# Editing a nanobody against Blautia Prp

This site asks a binder to cover exposed hydrophobic side chains while also satisfying the acids, amides and backbone groups around them, which give up water when buried. The target is the ribosomal processing cysteine protease Prp from Blautia, and the binder is a 115-residue nanobody. All structures and changes in binding here are computed, not measured.

Target sequence: MTSITLQPDKIVFDGHAGKPEVCHGLSAISQMAAGYLAEKKDSRLNIQSGHLEISDLPGDFWGTDLGQAMVMALCDIADQYPEYVKIRR

Starting nanobody: EVQLVESGGGLVQAGESLRLSCAASGSLSDMKLVGWYRQPPGKQREGVAAIVLDTIISYAESVKGRFAISKANAKNTVYLQMNSLRPEDTAVYYCKVLYRRNAYWGQGTQVTVSS

Numbering runs sequentially along each chain and follows no antibody scheme. Every edit is to the nanobody.

## 1. Y59I and N102A

What Y59I and N102A together are predicted to do to binding is strengthen it, and both are carried forward. In CDR2, Y59 only grazes the target's G59 and D60, whereas I59 forms a backbone-to-backbone hydrogen bond with that glycine. The neighbouring binder residue S58 shifts its hydrogen bonding from the target's G59 backbone to those of D60 and G63. Position 102, in CDR3, makes no lasting contact either way. A better fit of CDR2 is plausible, but neither edit is tested alone.

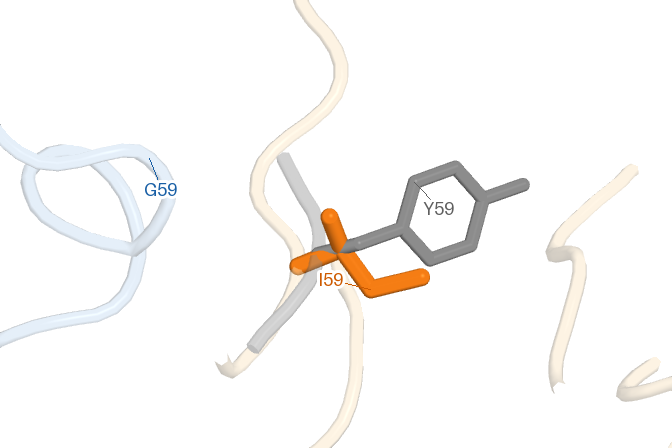
Y59I beside the target's G59, with the old side chain in gray, the new one in orange and the target in blue. The close-ups each come from a single predicted structure, whose polar contacts are dashed; only those that persist from model to model count as bonds in the text.

## 2. R101H

The predicted effect of R101H on binding is neutral, and the edit is not kept. In CDR3, R101 forms a salt bridge with the target's D76, which the shorter, mostly uncharged histidine only brushes. This exposed ion pair apparently adds little.

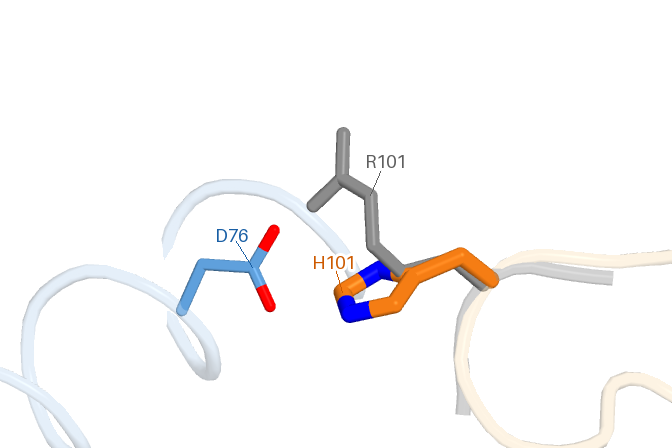
R101H and the target's D76.

## 3. I56Y and S58L

The I56Y, S58L mutant is predicted to lose much of its affinity. In the best design so far, CDR2's I56 rests against the target's L6, P8 and W62, while S58 hydrogen-bonds to the backbone of target D60 and G63. The mutant cannot be placed reliably. Both side chains grow, so crowding is possible, and leucine also lacks serine's hydroxyl.

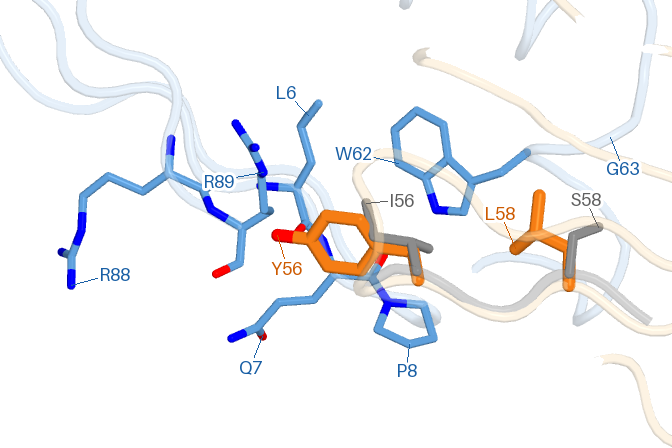
I56Y and S58L overlaid on the earlier design's pose, near the target's L6, P8, W62 and G63.

## 4. K96N

The computed outcome of K96N for engagement of the target is a loss, so lysine stays. Both side chains hydrogen-bond from CDR3 to the target's Q68. Elsewhere, the binder's K32 gains a salt bridge with target D79, but it and L53 lose contact with target V71. The shorter asparagine may keep its bond at the cost of shifting the binder.

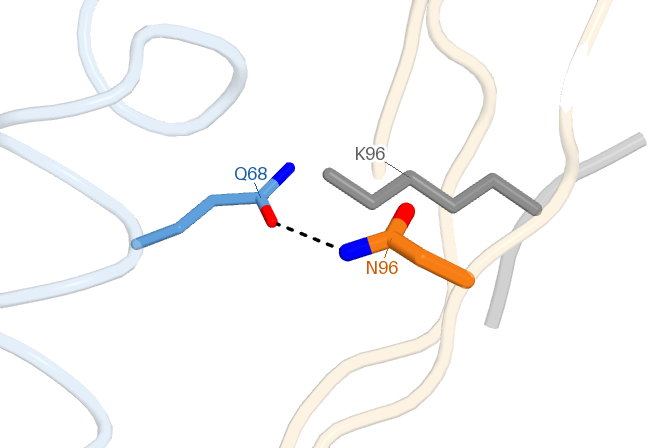
K96N and the target's Q68.

## 5. R100G

Binding is modelled for R100G, which neither helps nor hurts and is not adopted. Arginine and glycine at this CDR3 position both have only marginal contact with the target's M72, so the side chain seems dispensable.

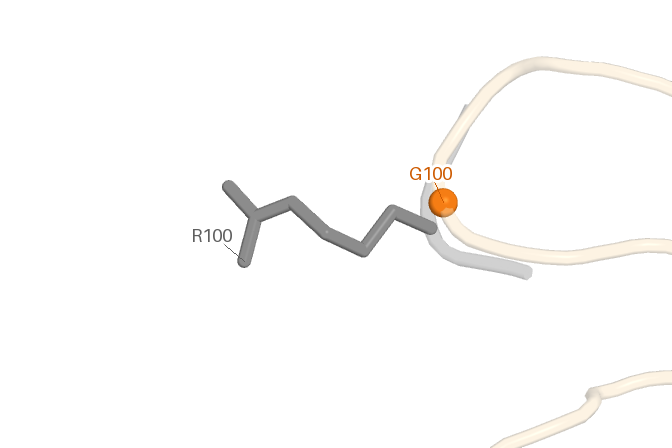
R100G, with no target residue close enough to draw.

## 6. R101N

R101N is predicted to strengthen binding and joins the best design so far. The salt bridge to the target's D76 becomes a hydrogen bond, and asparagine also lies against target M72. Histidine gave neither of these, which suggests that a compact amide fits especially well between the acid and the methionine.

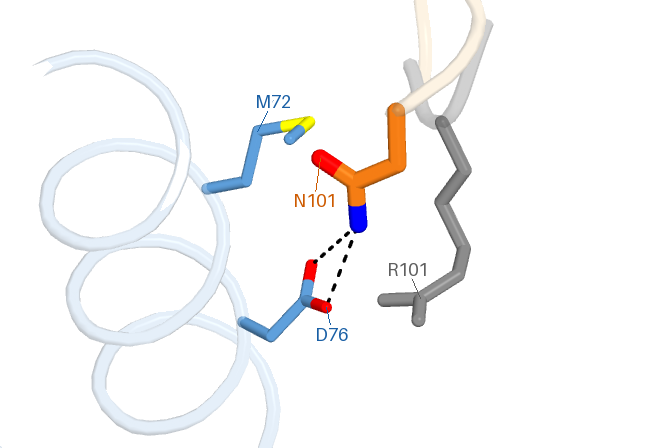
R101N with the target's M72 and D76.

## 7. L33N and K96R

The predicted effect of L33N with K96R is strongly negative. Beforehand, L33 in CDR1 leans on the target's Q68 and K96 hydrogen-bonds to it. Afterwards, no dependable binding arrangement emerges. Losing leucine's nonpolar surface or adding arginine's bulkier tip could disturb the fit around this glutamine, and the pair cannot be separated.

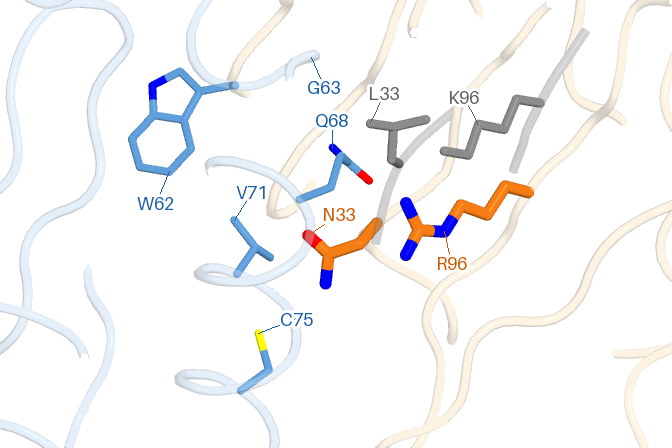
L33N and K96R with the target's Q68 and nearby W62, G63 and V71.

## 8. K32M

The K32M variant loses a great deal of predicted affinity. In CDR1, K32 lies along the target's V71, M72 and C75. Methionine keeps the first two contacts but not the third, and the binder's N101 loses its hydrogen bond to target D76. Lysine may be valuable for combining a hydrocarbon stem with a positive tip near an acidic stretch of helix.

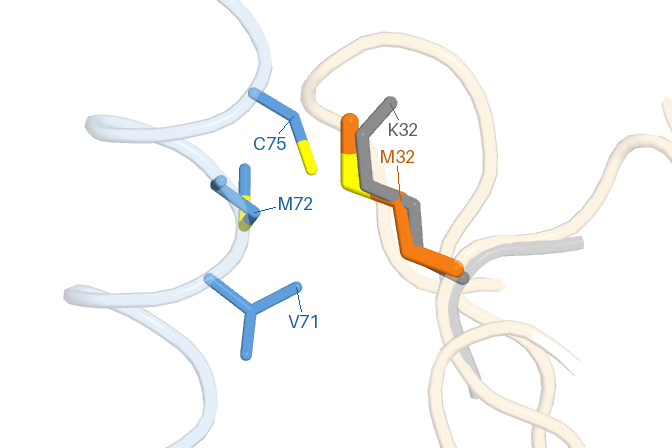
K32M against the target's V71, M72 and C75.

## 9. L53S

The modelled outcome of L53S is a large loss of binding. In CDR2, L53 nestles against the target's V71, C75 and R89, and its backbone hydrogen-bonds to R89. With serine, the binder's position becomes uncertain. A small polar side chain probably leaves this largely nonpolar patch uncovered.

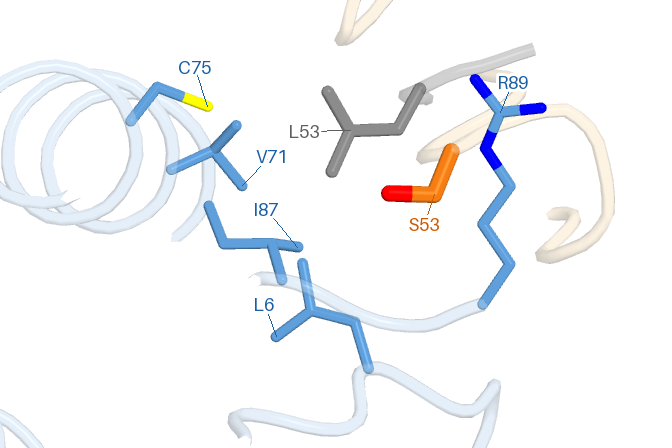
L53S among the target's L6, V71, C75, I87 and R89.

## 10. V52Y and S58W

Binding is computed for V52Y with S58W, and the pair hurts it badly. In CDR2, V52 touches the target's W62 and V71, and S58 also lies against W62. The mutant yields no trustworthy complex. Two aromatic rings may not fit where small residues flank the target's tryptophan, though either edit could be responsible.

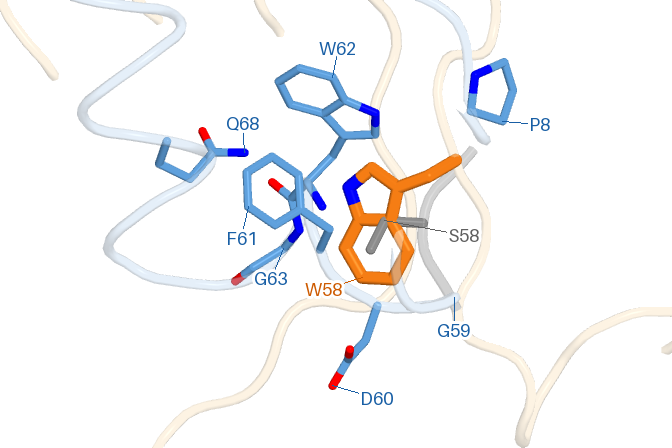
S58W near the target's G59, D60, F61, W62 and G63.

## 11. L53V

What L53V does to predicted binding is weaken it sharply. Valine keeps the contact and backbone hydrogen bond with the target's R89 and touches L6, but no longer reaches V71 or C75. The binder's S58 and N101 also lose packing against target D60 and M72, respectively. Hydrophobicity alone seems insufficient without leucine's reach and shape.

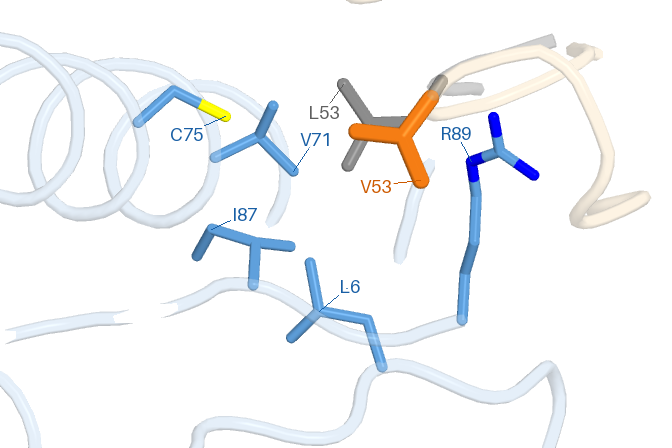
L53V with the target's L6, V71, C75, I87 and R89.

## 12. K32W

The effect of K32W on modelled binding is heavily negative. Tryptophan retains lysine's contacts with the target's V71, M72 and C75 and adds D76, so lost contacts do not explain the result. Like methionine, it removes the positive charge, which may matter near the target's D76 and D79.

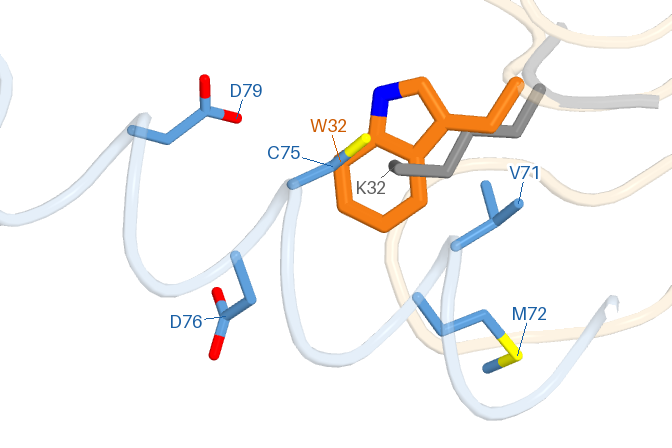
K32W along the target's V71, M72, C75, D76 and D79.

## 13. A103G

The A103G variant gains predicted affinity and becomes the best design so far. Neither alanine nor glycine at this CDR3 position touches the target consistently, so the contacts offer no explanation. Glycine's backbone freedom might help the loop settle.

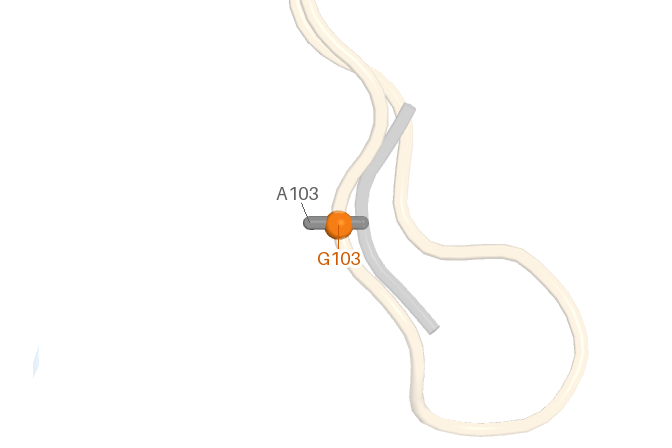
A103G, with no target residue within drawing range.

## 14. S58V

The predicted outcome of S58V is a steep loss of binding. Valine sits against the target's D60, W62 and G63 but cannot make serine's hydrogen bonds to their stretch of backbone. Two more bonds disappear, from the binder's framework residue Y37 to target G63 and from its I59 to target G59. New contacts with the target's L6 and Q7 do not compensate, suggesting that the hydroxyl supports a wider polar network.

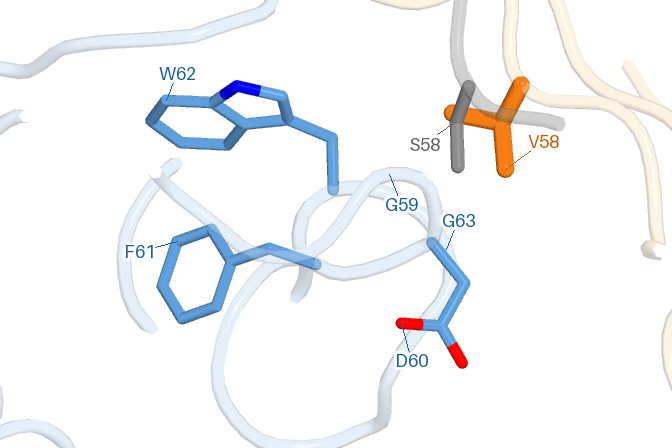
S58V beside the target's G59, D60, F61, W62 and G63.

## 15. L53K

Binding is modelled for L53K, which damages it severely. Leucine's contacts with the target's V71, C75 and R89 give way to an unresolved binding mode. Lysine has the length, but would bring a positive charge to a nonpolar patch beside an arginine.

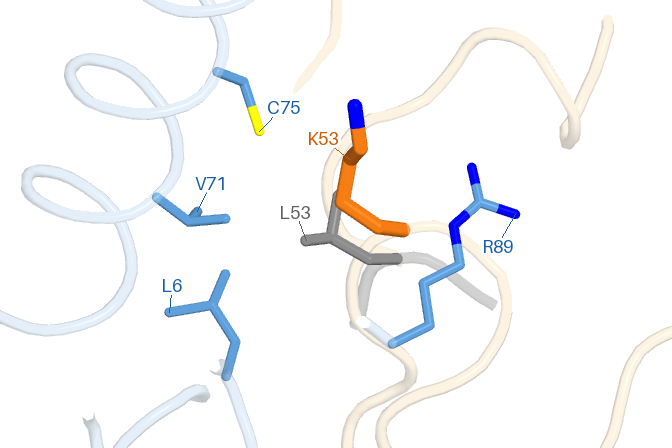
L53K with the target's L6, V71, C75 and R89.

## 16. S58P

S58P is expected to weaken binding greatly, and the model finds no convincing placement for the mutant. Like valine, proline has no hydroxyl to offer the backbone of the target's D60 and G63. Its ring may also distort CDR2.

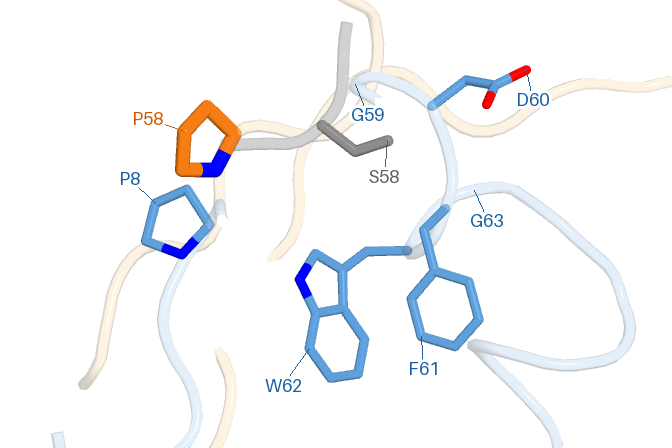
S58P near the target's P8, G59, D60, W62 and G63.

## 17. L53D and L98Y

The computed effect of L53D with L98Y is strongly negative, and how the mutant would dock is unclear. L53 covers the target's V71 and C75, while L98 in CDR3 contacts target Q68 and M72. Aspartate might pair with the target's R89 but offers little nonpolar surface. That fits the other losses at position 53, although tyrosine's share is unknown.

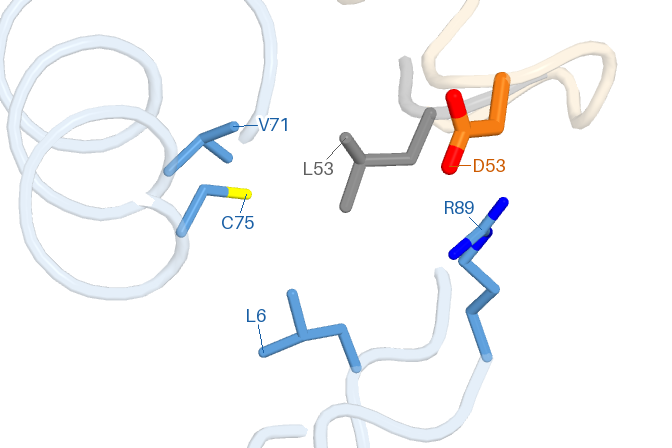
L53D overlaid on the earlier design's pose, with the target's L6, V71, C75 and R89.

## What this target wants from a binder

The best design overall is mutant 13, which carries Y59I, R101N, N102A and A103G. It is predicted to bind far better than the starting nanobody, with a confidently modelled interface.

Final sequence: EVQLVESGGGLVQAGESLRLSCAASGSLSDMKLVGWYRQPPGKQREGVAAIVLDTIISIAESVKGRFAISKANAKNTVYLQMNSLRPEDTAVYYCKVLYRNAGYWGQGTQVTVSS

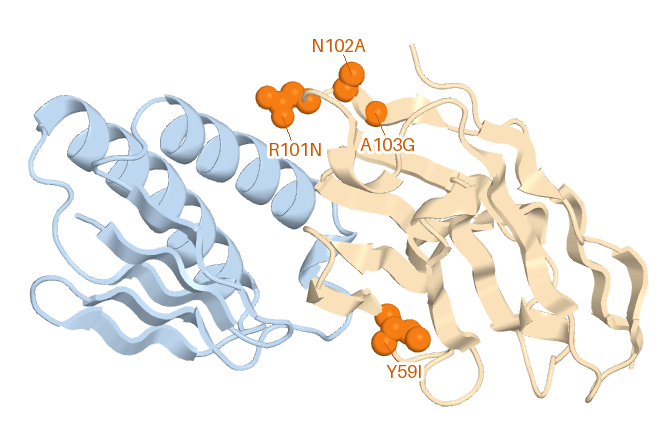
The final complex, with the target in pale blue, the binder in pale orange and the side chains that differ from the start as orange spheres.

The predictions favor leucine at binder position 53, spanning the target's V71, C75 and R89, and lysine at 32, lying along V71, M72 and C75. They favor serine at 58 for bonding to the backbone of target D60 and G63, lysine over asparagine at 96 for Q68, and asparagine at 101 for M72 and D76. The binder's L33, V52, I56 and L98 supply further nonpolar contact, but are changed only in pairs of edits, so their individual needs are uncertain. Its Y37 and I59 add hydrogen bonds, and glycine is preferred to alanine at 103.

The changes to avoid, according to the predictions, are shorter or charged residues at 53, uncharged hydrophobic ones at 32, and any that trade the hydroxyl at 58 for bulk or rigidity. An extra contact or a salt bridge is not enough on its own to improve predicted binding here.